# Designing a minibinder for a rhodanese domain

The target is a rhodanese domain-containing protein from Alphaproteobacteria, or possibly one domain of it. The binder is a 76-residue minibinder with two helices.

Target sequence: MSARSVPASQTIAAGVKAMPILQHVSDLVIMARKQFEQVRVHEAAAMRERGEARLIDIRDKQELKDVGTLPLAYHVSRAMLEFWADPQSPYHNIVFNTDHKLIPFCASGMRSTLPAITFVDMGMTNMIEMEGGFTEWEKQGLLVEYLECGRPAGTAS

Starting binder: SKERRRMLQFLKDLLQELYEIMKEFKKLFEEKMQELKEKGKLSPEAEATMLAMKAALEAKFARQEAAIKARIAELQ

Computed backbone of the complex, before any changes:
């Protein structure tokens, strides 16, 4: 029970027990940040090359068209994550059926964004944050690929 | 204080992110439903599942919006 400046020590009606947990969005973000191991962009690239991780671009499709994406990354829009990840979804994507690490990334670090909460809510424990996201990848001079007509990123081998 | 202002800015940015996600979701959900329909994969069961997931996700968006706005109001 939060201590607000109220004459009685509690603001909840005397006949109703307080809910045991009040969760603020900021608390959820902090909790999600603690779930994510972090790697630098060169390490993420090496993990992908060794087959230990899958890169998942969760940005809007227009961003991929405008500035490109990472080699062999799957594209899964952040707005549809639950539909792709949930095994009971008619739109479930097998990219999420793996013991390997998943490295979702956006324009910058992902730990402070709503997608991090979504992954935690779904109980996914194999997620890694790539520090600095796409921006840091570019800054470090790593290879960027543009989507070619007729070949979606999520179907590349 | 600096901490309060940083948290307030973080929350405002988070709320904006939520609105962008909601807008993207509305567009993408319709596109995916149409795609399933065109591919002959929108059985009554698949449609019911997609609609149930949509409703659950929209309820989640509403809870997140309310929580973020409430926190912003507390800090202002």
């Amino acid at each position: 029970m939060s201590a607000r400046s109220v004459p009685a020590s509690q603001t909840i009606a005397a006949g109703v027990k307080a809910m045991p947990i009040l969760q603020h969005v900021s608390d959820l973000v902090i909790m999600a940040r603690k779930q994510f191991e972090q790697v630098r962009v060169h390490e993420a690239a090496a993990m992908r090359e060794r087959g230990e991780a899958r890169l998942i671009d969760i940005r809007d499709k227009q961003e991929l068209k405008d500035v490109g994406t990472l080699p062999l990354a799957y594209h899964v829009s952040r707005a549809m994550l639950e539909f792709w990840a949930d095994p009971q979804s008619p739109y479930h994507n097998i990219v999420f059926n793996t013991d390997h690490k998943l490295i979702p990334f956006c324009a910058s670090g992902m730990r402070s964004t709503l997608p991090a909460i979504t992954f935690v809510d779904m109980g996914m424990t194999n997620m890694i944050e790539m520090e600095g996201g796409f921006t840091e990848w570019e800054k470090q001079g790593l290879l960027v690929e543009y989507l070619e007509c007729g070949r979606p990123a999520g179907t590349a081998s | 204080s600096k901490e309060r202002r940083r948290m307030l800015q973080f929350l405002k940015d988070l709320l904006q992110e939520l609105y962008e996600i909601m807008k993207e979701f509305k567009k993408l959900f319709e596109e995916k439903m149409q795609e399933l329909k065109e591919k002959g994969k929108l059985s009554p069961e698949a449609e019911a599942t997609m609609l149930a997931m949509k409703a659950a996700l929209e309820a989640k968006f509403a809870r997140q919006e309310a929580a973020i706005k409430a926190r912003i109001a507390e800090l202002q």

The target's site combines nonpolar residues (Val25, Val29, Ala79, Met80, Phe83, Leu114), charged ones (Arg78, Glu82) and a loop bearing Pro90 and Tyr91. Every structure and binding outcome here comes from computation, not experiment. Each mutant is built from and compared with the template, the best design so far.

## 1. E17S

What happens when E17S shortens a glutamate in the binder's first helix?

Result: The mutant scores above the template and replaces it. Binder Glu17 lay against target Thr113 and Leu114, hydrogen bonding to the latter's backbone, whereas serine only grazes Leu114. Removing a charge from beside this nonpolar residue may be worth more than the lost contacts.

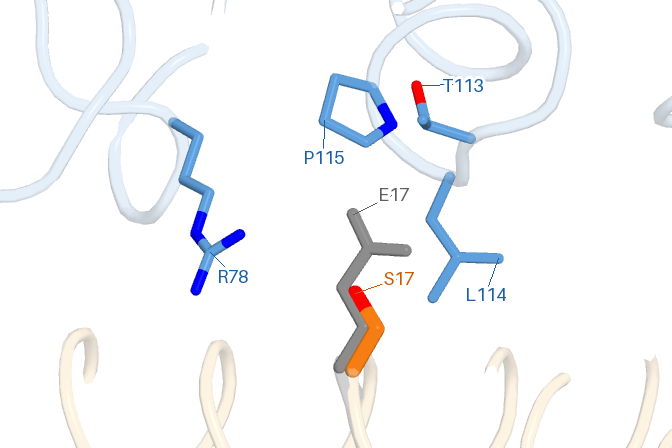
E17S, with the old side chain gray, the new one orange, and target Arg78, Thr113, Leu114 and Pro115 blue. Each close-up shows one of several predicted models, with close polar atoms joined by dashes; a bond that most other predictions lack is treated as absent in the text.

## 2. L11A, M50F

How does L11A in the first helix fare with M50F in the second?

Result: The pair scores below the template. Binder Ala11 gives up a faint touch on target Ser26, while binder Phe50 meets target Phe83, Pro90 and Tyr91 as methionine did. These contacts do not explain the drop.

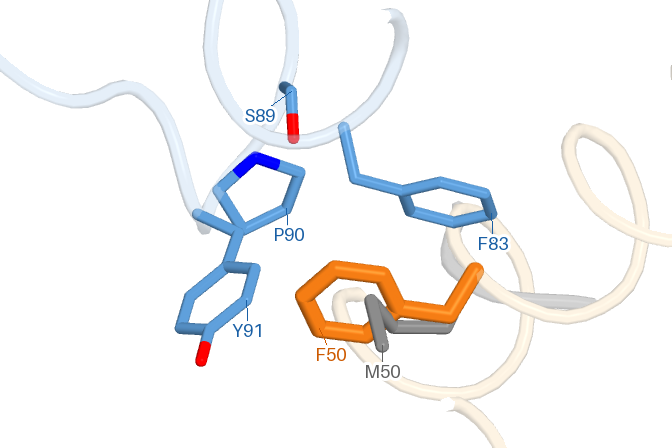
M50F beside target Phe83, Pro90 and Tyr91.

## 3. L11I, L28Q

What if L11I and L28Q replace two first-helix leucines?

Result: This mutant scores below the template. Binder Ile11 still brushes target Ser26, and binder Gln28 keeps target Met80 while adding a hydrogen bond to Ser77. That bond may not repay partly burying an amide, though neither swap is isolated.

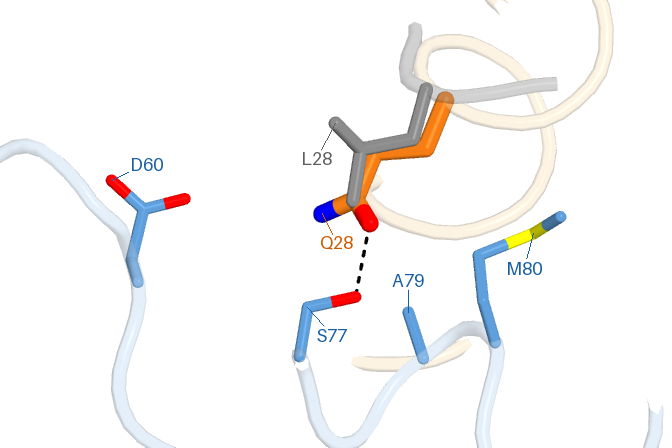
L28Q beside target Ser77 and Met80.

## 4. S17E, L28N, K32A, M50F

What do S17E, L28N, K32A and M50F do together?

Result: They score about level with the template, which stays. Binder Glu17 regains its backbone bond to target Leu114, and binder Asn28 hydrogen bonds to target Asp60 and Ser77. Binder Ala32 loses target Met80 and Trp84, while binder Phe50 keeps methionine's partners. Gains and losses may cancel.

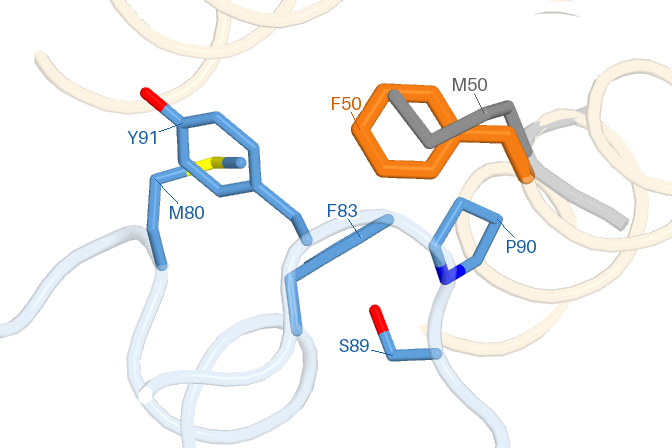
M50F among target Met80, Phe83, Pro90 and Tyr91.

## 5. E35D, M50Q, R63F, I68M

How does the binder respond to E35D, M50Q, R63F and I68M?

Result: It scores far below the template, and its placement becomes uncertain. Binder Met50 had covered target Phe83, Pro90 and Tyr91, and binder Ile68 had met target Val25; the other two positions made little or no contact. Polar glutamine facing those rings is a plausible but unproven cause.

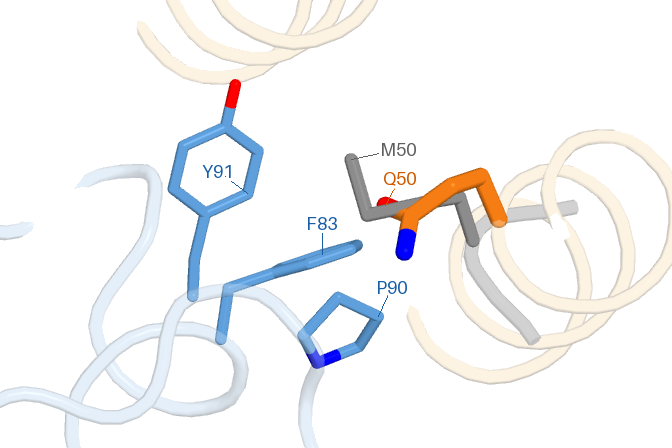
M50Q overlaid on the template's pose, near target Phe83, Pro90 and Tyr91.

## 6. R71M

What does R71M do near the end of the second helix?

Result: The swap scores below the template. Binder Arg71 skimmed target His24 and Ser26, whereas methionine settles against target Val25. The added nonpolar contact leaves the decline unexplained.

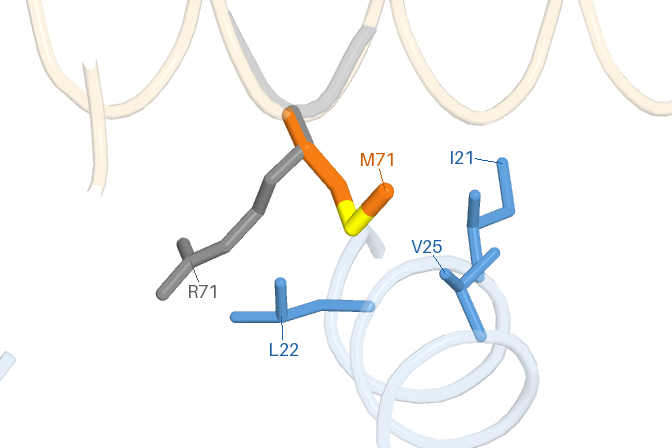
R71M near target Ile21, Leu22 and Val25, with the old binder overlaid on the new pose.

## 7. F25Q

What follows when F25Q trades a first-helix ring for an amide?

Result: The mutant scores far below the template. Binder Phe25 had rested against target Ala79, Met80 and Phe83, and with glutamine no reliable binding position is predicted. The ring probably anchors the binder by burying this nonpolar patch.

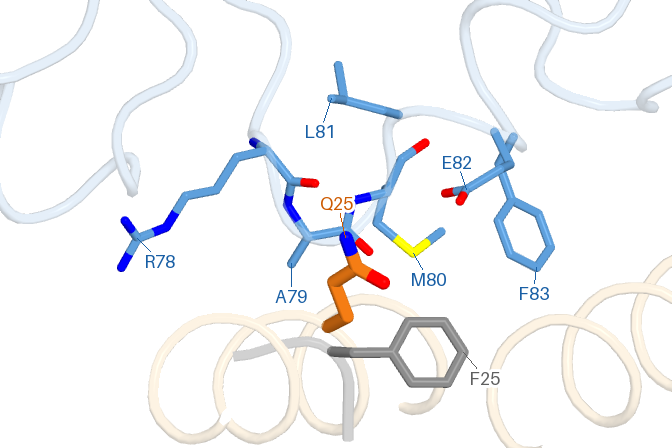
F25Q overlaid on the template's pose, near target Ala79, Met80 and Phe83.

## 8. T49I, L57K

How do T49I and L57K fare in the second helix?

Result: Scoring above the template, this mutant takes its place. Binder Leu57 hardly reached the target, but lysine forms a salt bridge with target Glu82 and a hydrogen bond to the Ala79 backbone. Binder Lys60 switches its salt bridge from target Glu82 to Asp121, and binder Ile49 keeps threonine's contact with target Pro90. Pairing both acids may explain the gain, although the more hydrophobic isoleucine could contribute.

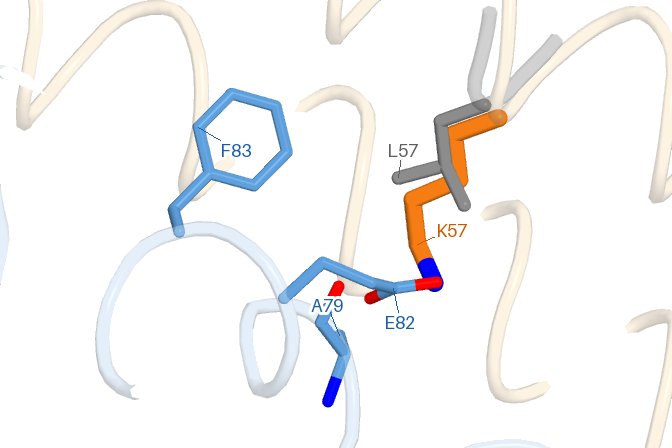
L57K beside target Ala79, Glu82 and Phe83.

## 9. F10M, L18H, F25Q, L36Q

What happens with F10M, L18H, F25Q and L36Q along the first helix?

Result: The set scores far below the template and cannot be placed reliably. The original residues covered target Val29, Leu114, the Phe83 patch and Tyr91, respectively. Much of that nonpolar stripe turns polar, though F25Q might suffice to explain the fall.

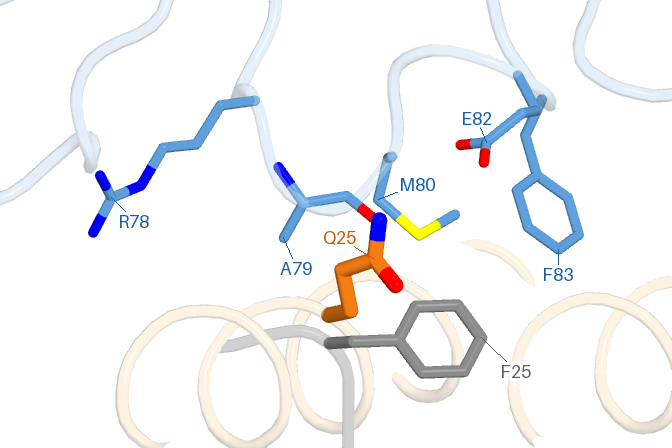
F25Q overlaid on the template's pose, near target Ala79, Met80 and Phe83.

## 10. M50F

What does M50F do by itself?

Result: Alone, it scores below the template. Binder Phe50 keeps target Phe83 and Pro90 and adds Tyr91. However, binder Lys32 loses target Met80, and binder Glu35 loses its hydrogen bond to target Tyr91. The rigid ring may unsettle its neighbours.

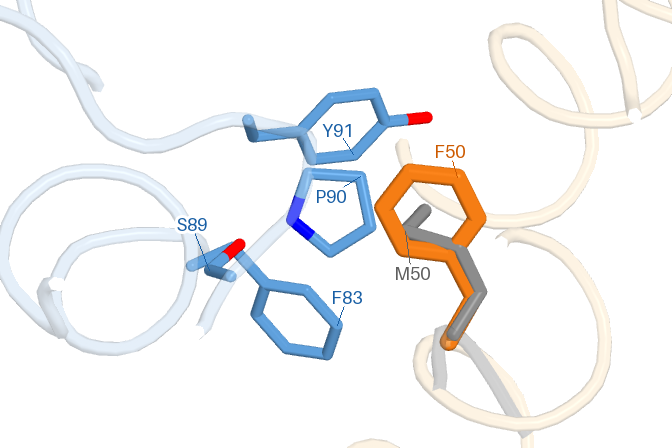
M50F near target Phe83, Pro90 and Tyr91, with the old binder overlaid on the new pose.

## 11. M53W, K60R

What if M53W and K60R enlarge two second-helix side chains?

Result: The pair scores far below the template. Binder Trp53 leaves target Glu82 and reaches Asp86 and Pro90, while binder Arg60 preserves the bridge to target Asp121. Binder Lys32, Glu35 and Ala46 all lose interactions, suggesting that bulky tryptophan disturbs the fit around the loop.

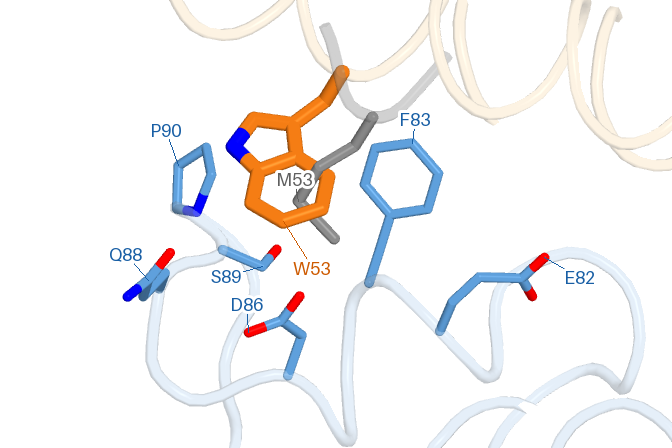
M53W among target Phe83, Asp86, Ser89 and Pro90.

## 12. D13E, E30P, K32A, M50F

How does the combination D13E, E30P, K32A and M50F fare?

Result: It scores above the template and is carried forward. Binder Phe50 spans target Phe83, Pro90 and Tyr91, binder Ala32 retains only a contact with target Tyr91, and binder Leu36 gains target Pro90. Binder Glu13 still just grazes target Met110, and binder Pro30 has no lasting target contact.

Alanine may make room for the ring, or proline may bend the helix. Mutant 4 also paired K32A with M50F without a gain, so context appears to matter.

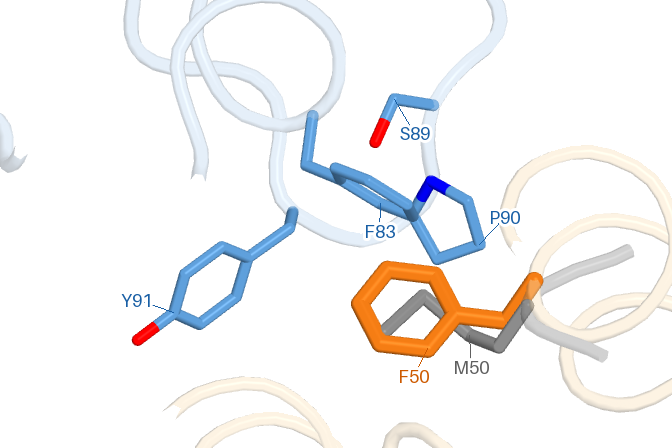
M50F beside target Phe83, Ser89, Pro90 and Tyr91.

## 13. F50N

What happens when F50N puts a small amide opposite the target's loop?

Result: The mutant scores far below the template. It adopts a different pose, with binder Asn50 meeting target Gly141, Leu142 and Leu143 instead of Phe83, Pro90 and Tyr91. The original placement probably needs a nonpolar side chain here.

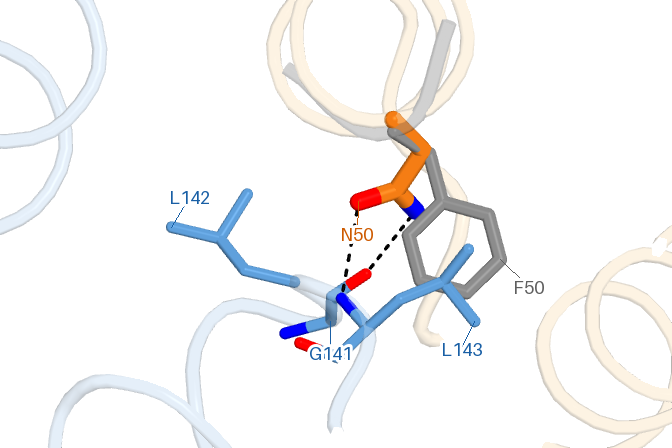
F50N near target Gly141, Leu142 and Leu143, with the old binder overlaid on the new pose.

## 14. E13Y, F29Y, A67K, I68V

What comes of E13Y, F29Y, A67K and I68V, spread over both helices?

Result: The mutant scores on a par with the template, which is retained. Binder Tyr13 engages target Met110, while binder Lys67 has no stable contact. Binder Tyr29 and Val68 keep target Phe83 and Val25, respectively, so these conservative swaps appear tolerated.

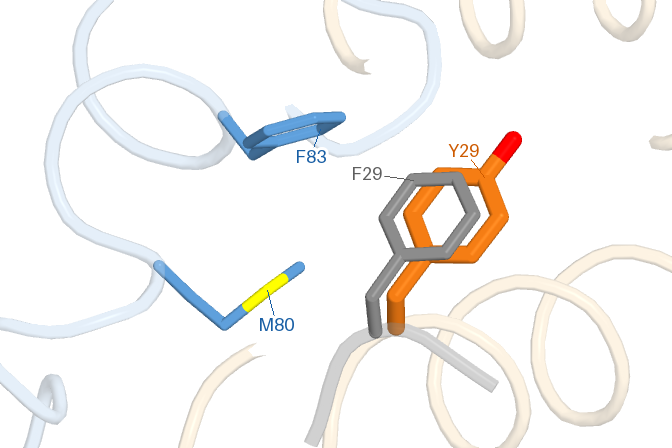
F29Y beside target Met80 and Phe83.

## 15. I21L, M53R

How do I21L and M53R, one on each helix, fare?

Result: Together they score below the template. Binder Leu21 keeps target Arg78, Ala79 and Leu114. Binder Arg53 stays on target Phe83, adding a salt bridge to Asp86 and a hydrogen bond to Gln88, but binder Glu20 loses its bridge to target Arg78. That loss, or placing charge against a nonpolar patch, may outweigh the new bonds.

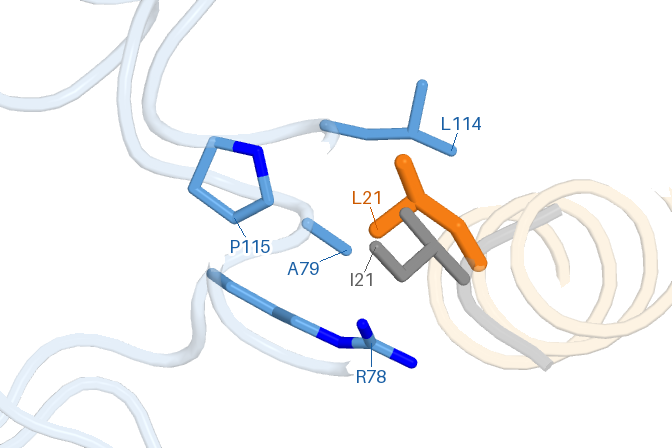
I21L beside target Arg78, Ala79 and Leu114.

## 16. A67E

What does A67E do late in the second helix?

Result: It scores about even with the template and is not adopted. Binder Ala67 only skimmed target Val25, whereas glutamate lies against both His24 and Val25. Extra contact at this edge seems to add little.

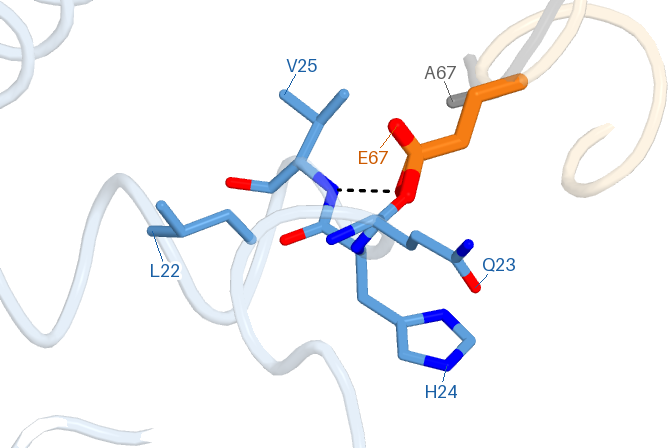
A67E beside target His24 and Val25.

## 17. S17L, E47K

What if S17L in the first helix joins E47K in the second?

Result: This mutant scores far below the template, with no dependable pose. Binder Ser17 lightly touched target Arg78 and Leu114, and binder Glu47 had no regular target partner. Branched leucine may fit poorly, or the charge reversal may disturb the binder; the contacts cannot say which.

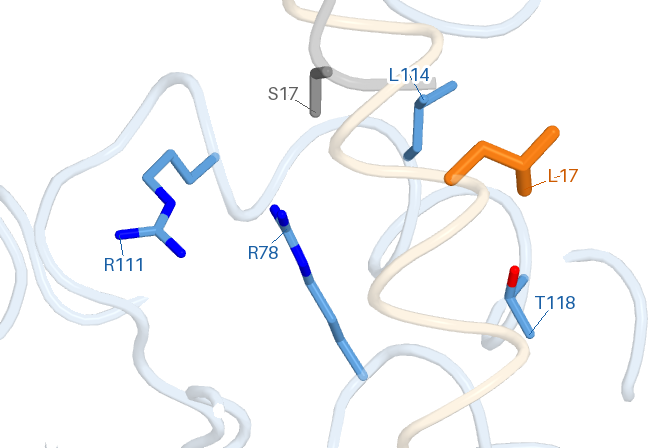
S17L overlaid on the template's pose, near target Arg78 and Leu114.

## Which design comes out on top?

Mutant 12 is the overall best, scoring far above the start with a confidently predicted interface. It carries D13E, E17S, E30P, K32A, T49I, M50F and L57K.

Final binder: SKERRRMLQFLKELLQSLYEIMKEFKKLFPEAMQELKEKGKLSPEAEAIFLAMKAAKEAKFARQEAAIKARIAELQ

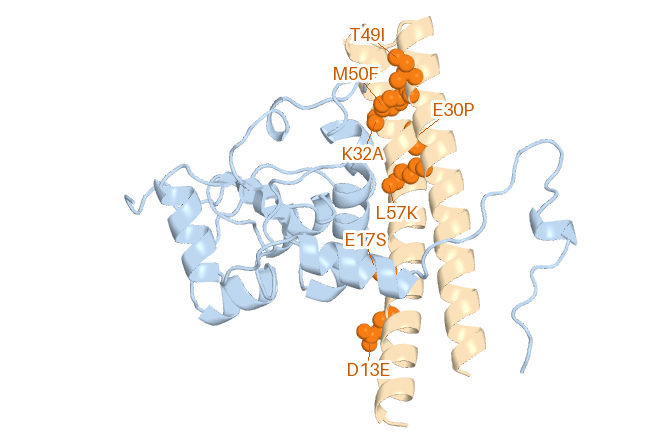
The final complex, with the target pale blue, the binder pale orange and side chains changed from the start as orange spheres.

## What does this target want from a binder?

The predictions favor a nonpolar core, with binder Phe25 on target Ala79, Met80 and Phe83, and a large hydrophobic residue at binder position 50 against target Phe83 and Pro90. Phenylalanine there beats methionine only alongside certain other swaps. Binder Phe10, Leu14, Leu18, Ile21, Leu28, Phe29, Leu36, Ile49 and Met53 extend this surface.

Around that core, the favored design matches charges: binder Glu20 and Glu24 with target Arg78, binder Lys57 with target Glu82, and binder Lys60 with target Asp121. Small, polar serine suits binder position 17.

The predictions argue most clearly against amides at binder positions 25 and 50. Combined swaps also cast doubt on leucine at 17 and on tryptophan or arginine at 53. Extra contacts near target Val25 bring no predicted gain in binding.